Computed binding of a redesigned minibinder to RlpA

The surface covered by the binder is a patch of strands, loops and short helical stretches, rich in arginine and dotted with aromatic side chains. It belongs to the probable endolytic peptidoglycan transglycosylase RlpA; the sequence used may be one domain of the protein. The binder is a 64-residue minibinder of three helices. All structures and binding outcomes reported here were computed; none was measured.

Target sequence: MRLALGGSPVSSCDSGHLVSLEAVHPYEVSLARASWYGGRWNGRLTANGEIYDEMSLTAAHRTLPFGSVVRVTNLLSGKQVVVRINNRGPYIAGREIDLSRAAAEAIGLIRSGVGDVAIEVMKSCR
Starting binder sequence: QFLEDFIAQIKDPEERRAEAEQMKEFFQHKLKDFEENQEEPSADTKEYMQELRDAIKKIDKLLA

Here is the predicted structure of the unmutated complex.
Amino acid sequence: MRLALGGSPVSSCDSGHLVSLEAVHPYEVSLARASWYGGRWNGRLTANGEIYDEMSLTAAHRTLPFGSVVRVTNLLSGKQVVVRINNRGPYIAGREIDLSRAAAEAIGLIRSGVGDVAIEVMKSCR
Amino acid sequence: QFLEDFIAQIKDPEERRAEAEQMKEFFQHKLKDFEENQEEPSADTKEYMQELRDAIKKIDKLLA
Repeated sequence: MRLALGGSPVSSCDSGHLVSLEAVHPYEVSLARASWYGGRWNGRLTANGEIYDEMSLTAAHRTLPFGSVVRVTNLLSGKQVVVRINNRGPYIAGREIDLSRAAAEAIGLIRSGVGDVAIEVMKSCR
Repeated sequence: QFLEDFIAQIKDPEERRAEAEQMKEFFQHKLKDFEENQEEPSADTKEYMQELRDAIKKIDKLLA
């Protein structure tokens, strides 16, 4: 959630356009611990300069390039959601991804607050 | 730890303070959202909420 410190992200997927989503090999799945952030942050800037909207399918990640598209699977429910990385964090050890409220709701994470997920990078783009 | 390392990398003292205050506010909002939506908190969720409280305390200490 840090604004504009450091240089712009560089992505090997970025030829100036969004690339089409392509199948990701299953062995490229990473395990992560997810949480979510909600509407109290609506209207605030994310780290990539967008306005946070809890109804958009977005997420925060410390290192994935902005614009990366990932599929997040809640390992308990089996539900999946596709999100775009537009923010940084979480900055708490052992926590790897914060979902927008809409994304968390889609995979049944709201009431639990946290959960174990699988993350599949569809394309690592800006 | 990520939090402290992230804040420490900001060289401008005013920018560093502003970022730390924004992070504190973010954690406070997150705690509020979790408290309002908790129906069946697991041990993991309780631990995470405590981690958020601890992070707020760390930020307060850095800002003191």

In the starting model, helix 2 of the binder lay across target residues Trp36, Tyr37, Arg40 and Trp41. Helix 1 met Arg62, Tyr91 and Ala93, and helix 3 met Arg33, Ile92, Arg95 and Val114. Binder acids faced several target arginines: Glu25 paired with Arg44, Asp33 and Glu36 with Arg40, and Asp44 with Arg33 and Arg95. This design was the first reference. Each mutant was compared with the reference of the moment and replaced it only if it was more likely to bind, by the model.

1. The first mutant carried F26H, in helix 2. Phe26 of the binder had rested against Tyr37 and Trp41 of the target. The mutant was less likely to bind than the reference, by the model, and the reference stayed. His26 could not be placed with confidence. Histidine is more polar than phenylalanine, which may suit this aromatic pocket less well.

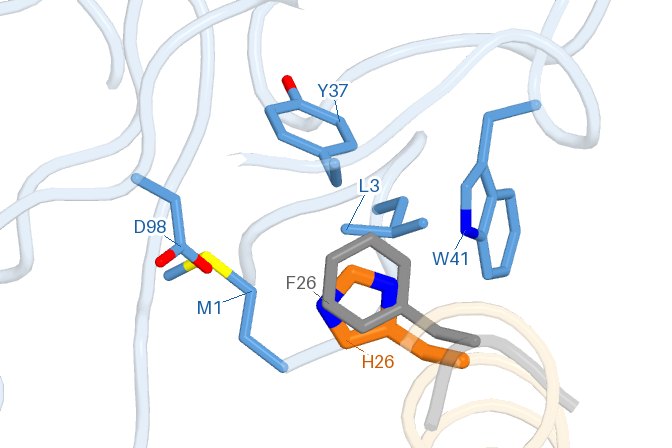
Close-up of F26H, with the old side chain in gray, the new one in orange and target residues, including Tyr37 and Trp41, in blue. Here and below, any dashes link polar atoms that lie close in one sampled model; only those that persist from model to model count as bonds in the text.

2. The swap E19A removed an acid from helix 2 that had no lasting contact with the target. The model rated this mutant about as likely to bind as the reference, which was kept. Ala19 made no steady contact either, while binder His29 gained an H-bond to the backbone of Arg40. A residue that touches little probably has little to lose.

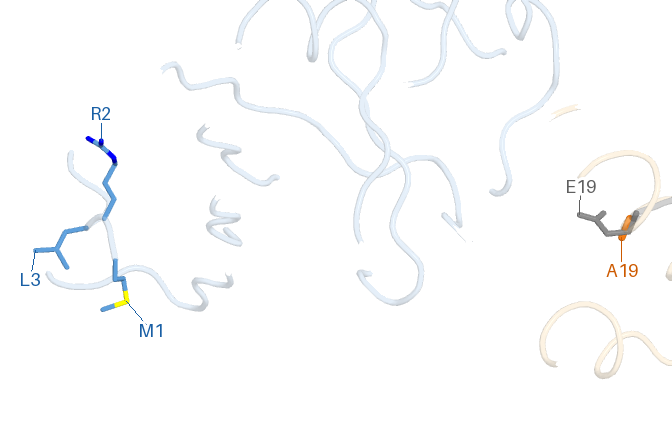
Close-up of E19A, with target residues Met1, Arg2 and Leu3.

3. Two swaps came together: E19K, at the same non-contacting position, and E51L in helix 3, where Glu51 had packed against Ile92 and formed a salt bridge with Arg95. By the model, the mutant was far less likely to bind, and the reference stayed. Neither new side chain had a reliable position. Losing the negative charge opposite Arg95 may have contributed, but the pair cannot be separated.

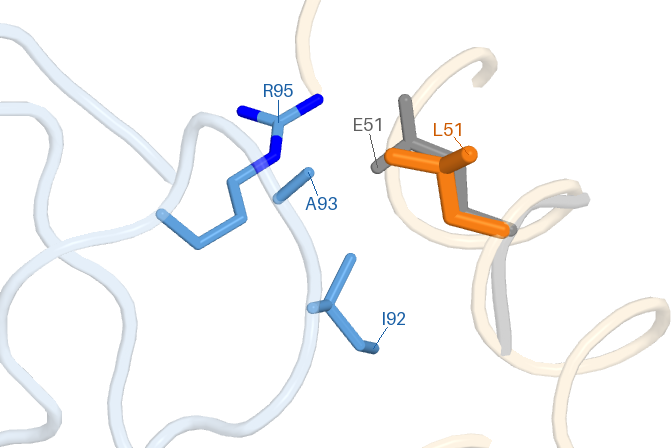
Close-up of E51L, laid onto the earlier design's pose, with target residues Ile92, Ala93 and Arg95.

4. This mutant combined F6A, E15I and Y48L. Phe6 had packed on Tyr91, Glu15 had touched nothing steadily, and Tyr48 had H-bonded to Ser35 while packing on Ser35, Arg95 and Val114. The model put it level with the reference, which was retained. Ala6 and Ile15 made no steady contact; Leu48 kept Arg95 and Val114. Asp44 lost its salt bridge with Arg95, and His29 gained an H-bond to the backbone of Arg40. The contacts do not show why these losses cost so little.

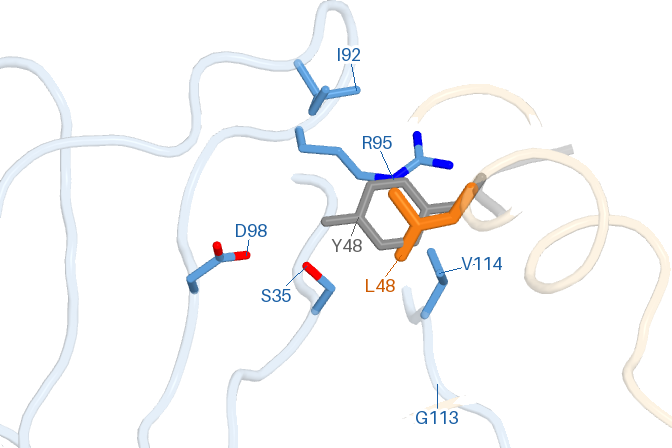
Close-up of Y48L, with target residues including Ser35, Arg95 and Val114.

5. D33E lengthened an acid in the middle of helix 2. Asp33 had packed on Trp36 and Arg40, formed a salt bridge with Arg40 and H-bonded to the backbone of Gly38. The mutant was less likely to bind, by the model, so the reference was unchanged. Glu33 had no dependable placement. Since the charge was conserved, the extra length is the probable problem.

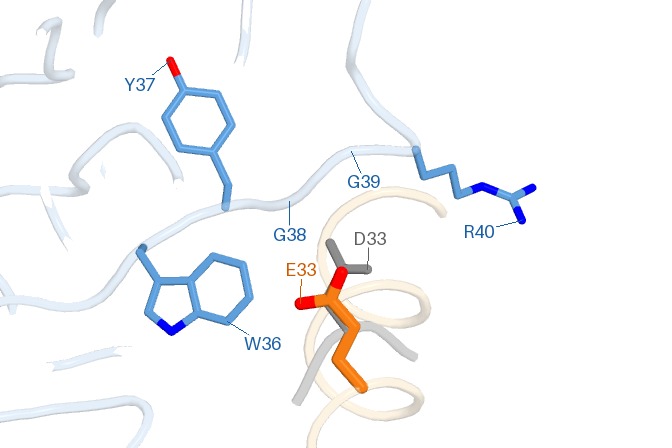
Close-up of D33E, with target residues including Trp36, Gly38 and Arg40.

6. D33Y put a large aromatic ring at the same position, in place of the acid that had engaged Trp36, Gly38 and Arg40. Modelled binding became far less likely, and the reference stayed. Tyr33 could not be positioned confidently. The swap removed the charge that had paired with Arg40 and added bulk, and either could have hurt.

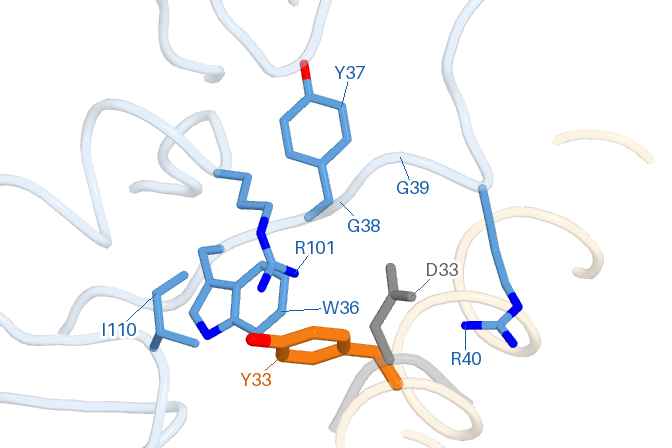
Close-up of D33Y, laid onto the earlier design's pose, with target residues including Trp36, Gly38 and Arg40.

7. H29F replaced a helix 2 histidine that had packed on Arg40 and Trp41. By the model, this mutant was far more likely to bind, and it became the reference. Phe29 kept both neighbors and added Arg44. A larger, less polar ring probably suits a site formed by tryptophan and the flat faces of arginines.

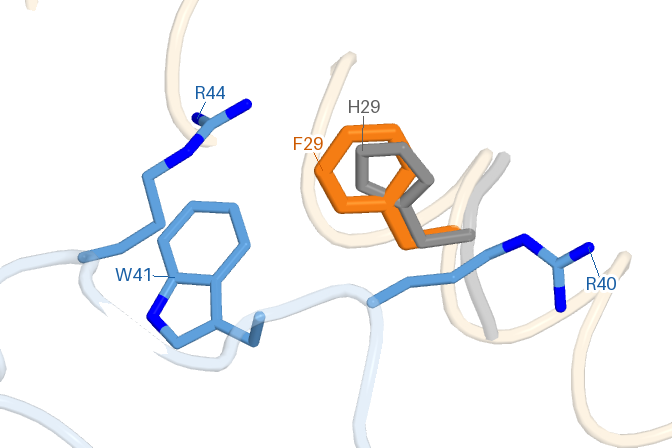
Close-up of H29F, with target residues Arg40, Trp41 and Arg44.

8. D33Y was tried again, now beside Phe29. Asp33 still had its salt bridge with Arg40 and its H-bond to the backbone of Gly38, and packed on Trp36, Gly38 and Arg40. The mutant was again far less likely to bind, by the model, and was not carried forward. Tyr33 again lacked a trustworthy position, consistent with a need for a small acid here whichever residue occupies position 29.

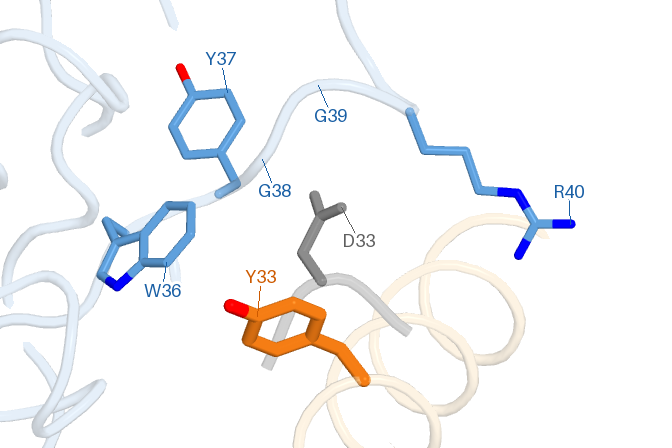
Close-up of D33Y, with target residues including Trp36, Gly38 and Arg40.

9. F6L changed a helix 1 residue that had packed on Tyr91. The model judged the mutant less likely to bind than the reference, which stayed in place. Leu6 still packed on Tyr91, so the contact itself survived. Loss of an aromatic partner for the tyrosine is a possible reason.

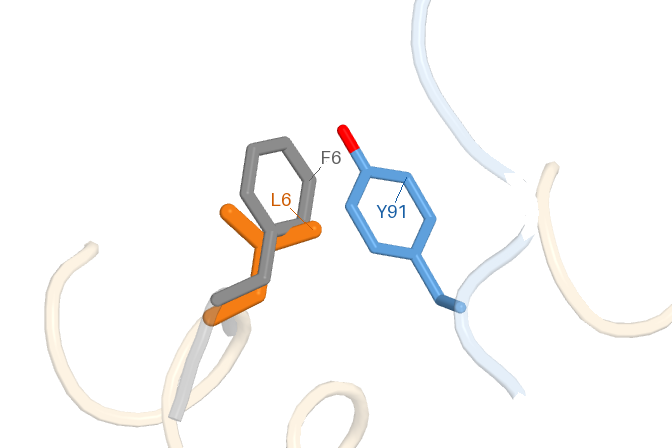
Close-up of F6L, with target residue Tyr91.

10. F6H placed histidine at that position, again in exchange for the phenylalanine packed on Tyr91. This mutant was more likely to bind, by the model, and became the reference. His6 also packed on Tyr91, and Glu25 now packed on Trp41. Histidine keeps an aromatic ring while adding polarity, which may suit tyrosine better than a purely greasy side chain.

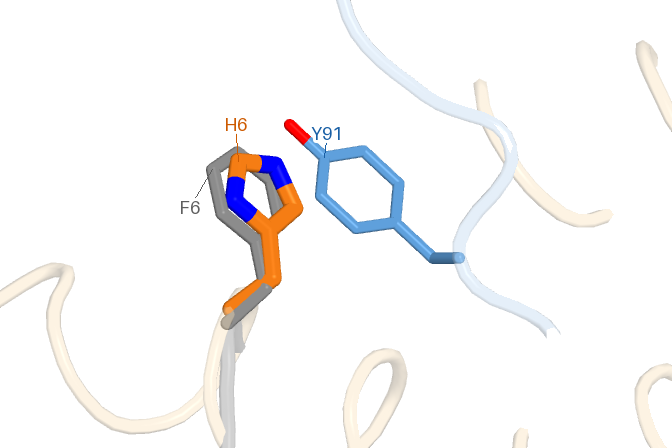
Close-up of F6H, with target residue Tyr91.

11. E25R reversed a charge in helix 2. Glu25 had packed on Trp41 and formed a salt bridge with Arg44. Binding was less likely, by the model, and the reference held. Arg25 still packed on Trp41 but brought a positive charge close to Arg44, so repulsion in place of attraction is the likely cause.

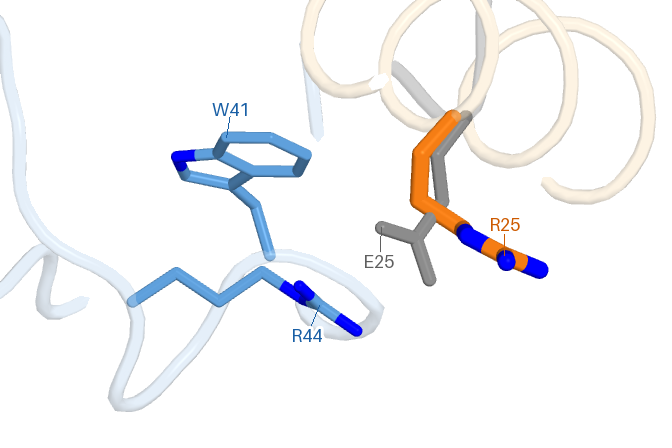
Close-up of E25R, with target residues Trp41 and Arg44.

12. F34Y and N37E were made together near the end of helix 2. Phe34 had packed on Trp36 and Gly113, and Asn37 on Trp36 and Ile110. The mutant was more likely to bind, by the model, and became the reference. Tyr34 kept its packing and added H-bonds to the backbone of Trp36 and Gly113; Glu37 kept its packing and added a salt bridge with Arg101. Lys30 exchanged its H-bond to Ser35 for packing on Tyr37, and Glu25 no longer packed on Trp41. The new polar contacts probably helped, though the swaps' shares are unknown.

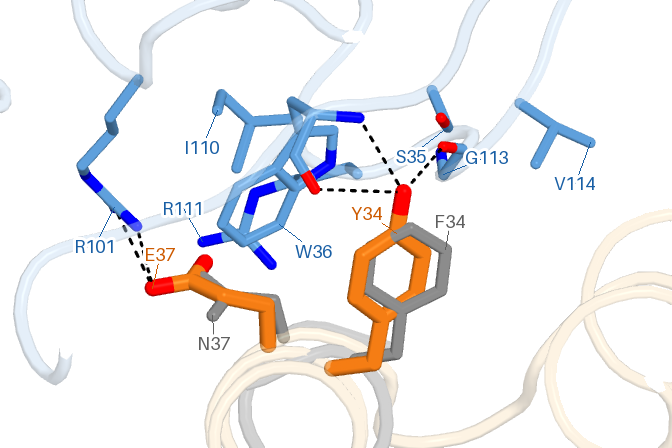
Close-up of F34Y and N37E, with target residues including Trp36, Arg101, Ile110 and Gly113.

13. F29I tested a branched aliphatic side chain where Phe29 had packed on Arg40, Trp41 and Arg44. The mutant was far less likely to bind, by the model, leaving the reference as it was. Ile29 retained Arg40 and Trp41 but lost Arg44. It is smaller and has no ring, which probably explains the poorer fit.

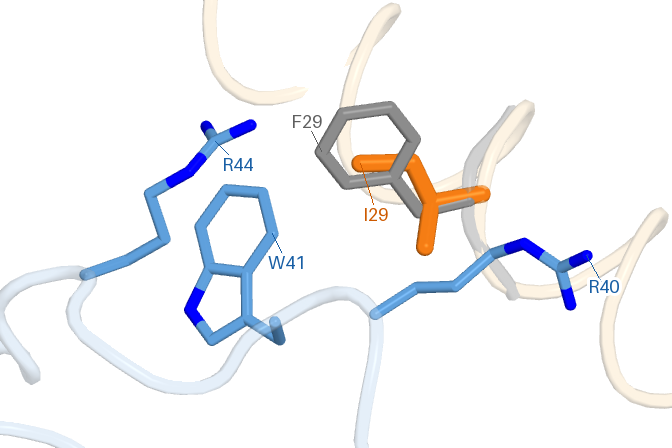
Close-up of F29I, with target residues Arg40, Trp41 and Arg44.

14. F2Y and L52F were combined. Phe2, in helix 1, had packed on Arg62, Tyr91 and Ala93; Leu52, in helix 3, had packed on Ile92. By the model, binding was far less likely, and the reference remained. Both new residues kept the same partners, while Lys30 traded packing on Tyr37 for an H-bond to Ser35. These contacts do not account for so large a drop, nor do they show which swap caused it.

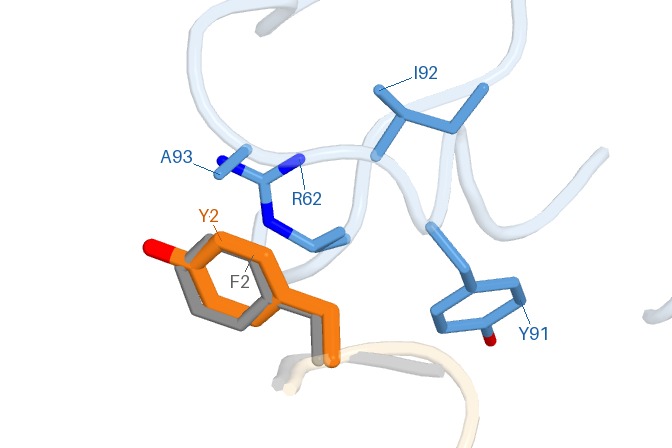
Close-up of F2Y, with target residues Arg62, Tyr91, Ile92 and Ala93.

15. E47R reversed a charge in helix 3, where Glu47 had only a marginal contact with Arg95. The mutant was about as likely to bind as the reference, by the model, and was not adopted. Arg47 made no steady contact, which fits a position at the margin of the interface.

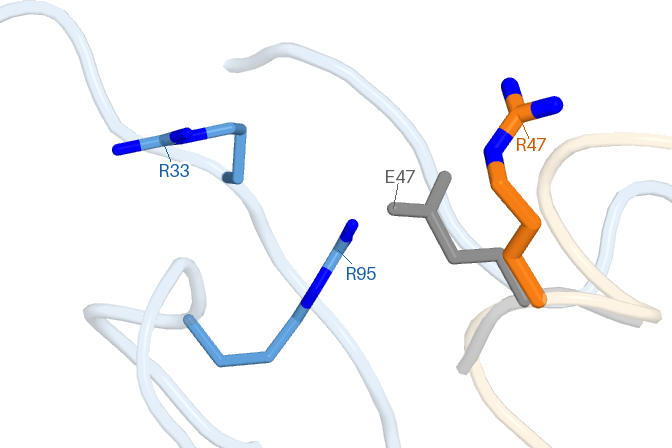
Close-up of E47R, with target residues Arg33 and Arg95.

16. Three swaps were joined: K30Y, E37N and L52K. Lys30 had packed on Tyr37 and formed a salt bridge with Asp98, Glu37 had packed on Trp36 and Ile110 and paired with Arg101, and Leu52 had packed on Ile92. The mutant was far less likely to bind, by the model, and the reference stood. None of the new side chains was placed reliably. Two salt bridges and a greasy contact were all put at risk, so no single swap can be blamed.

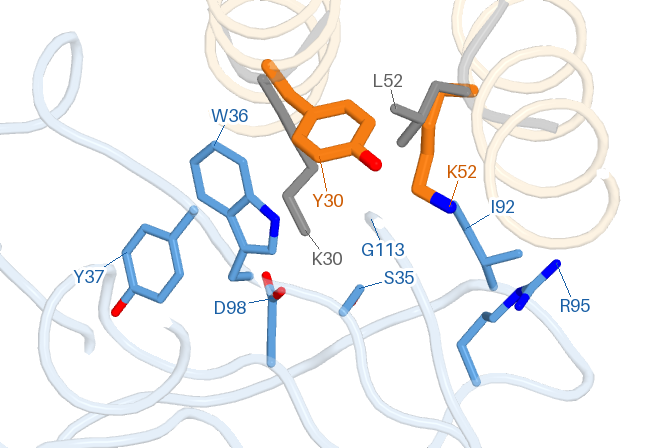
Close-up of K30Y and L52K, laid onto the earlier design's pose, with target residues including Tyr37, Ile92 and Asp98.

17. F2P, Q22N and E51Q were introduced together. Phe2 had packed on Arg62, Tyr91 and Ala93, Gln22 on Trp41, and Glu51 on Ile92 with a salt bridge to Arg95. The mutant was more likely to bind, by the model, and became the reference. Pro2 kept Tyr91 and Ala93, and Asn22 kept Trp41. Gln51 kept Ile92 and H-bonded to Arg95 and to the backbone of Ala93. Glu25 regained Trp41, and Tyr48 now packed on Ile92. Gln51's H-bonds may offset the lost charge pair, but the gain belongs to the trio.

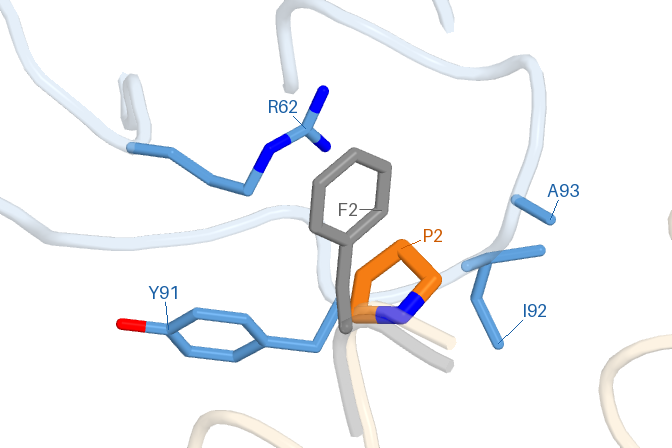
Close-up of F2P, with target residues Arg62, Tyr91, Ile92 and Ala93.

18. P2L and K32A were paired. Pro2 had packed on Tyr91 and Ala93, and Lys32 on Arg40. The model found the mutant about as likely to bind as the reference, which was kept. Leu2 packed on Arg62 and Tyr91, and Ala32 still packed on Arg40, but the backbone H-bond between binder Leu3 and Tyr91 was lost. Small gains and losses may have balanced.

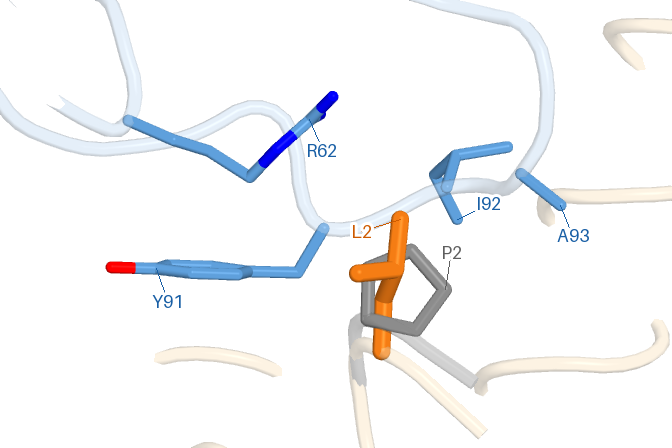
Close-up of P2L, with target residues Arg62, Tyr91, Ile92 and Ala93.

The best design overall was therefore the mutant with F2P, Q22N and E51Q, which also carried H29F, F6H, F34Y and N37E. By the model, it was far more likely to bind than the starting design.

Final binder sequence: QPLEDHIAQIKDPEERRAEAENMKEFFQFKLKDYEEEQEEPSADTKEYMQQLRDAIKKIDKLLA

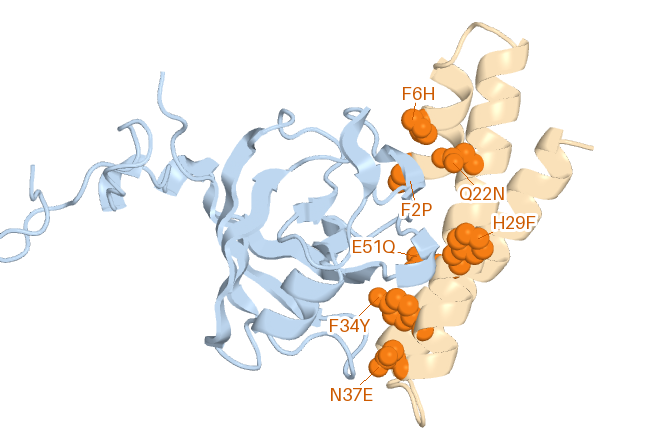
The whole final complex, with the target in pale blue, the binder in pale orange and the side chains that differ from the start as orange spheres.

What this target wants from a binder

The predictions favor a helix 2 that carries most of the interface. Position 33 needs a short acid for Arg40 and the backbone of Gly38; glutamate did worse and tyrosine much worse. Position 29 wants phenylalanine against Arg40, Trp41 and Arg44, rather than histidine or isoleucine. Phenylalanine was also preferred to histidine at position 26, and an acid to arginine at position 25, facing Arg44. Tyrosine at 34 and glutamate at 37 were favored as a pair.

In helix 1, position 6 favored histidine over phenylalanine, and phenylalanine over leucine, against Tyr91; alanine was tolerated there only in a mixed mutant. Proline at 2, asparagine at 22 and glutamine at 51 were favored together, so their separate merits remain open. Positions 19 and 47 appear permissive, since single swaps there changed little.

The predictions advise against placing positive charge beside the target's arginines, bulk at position 33, or a ringless side chain at position 29. Changes at 30 and 52 also call for caution, although they were tested only in combinations.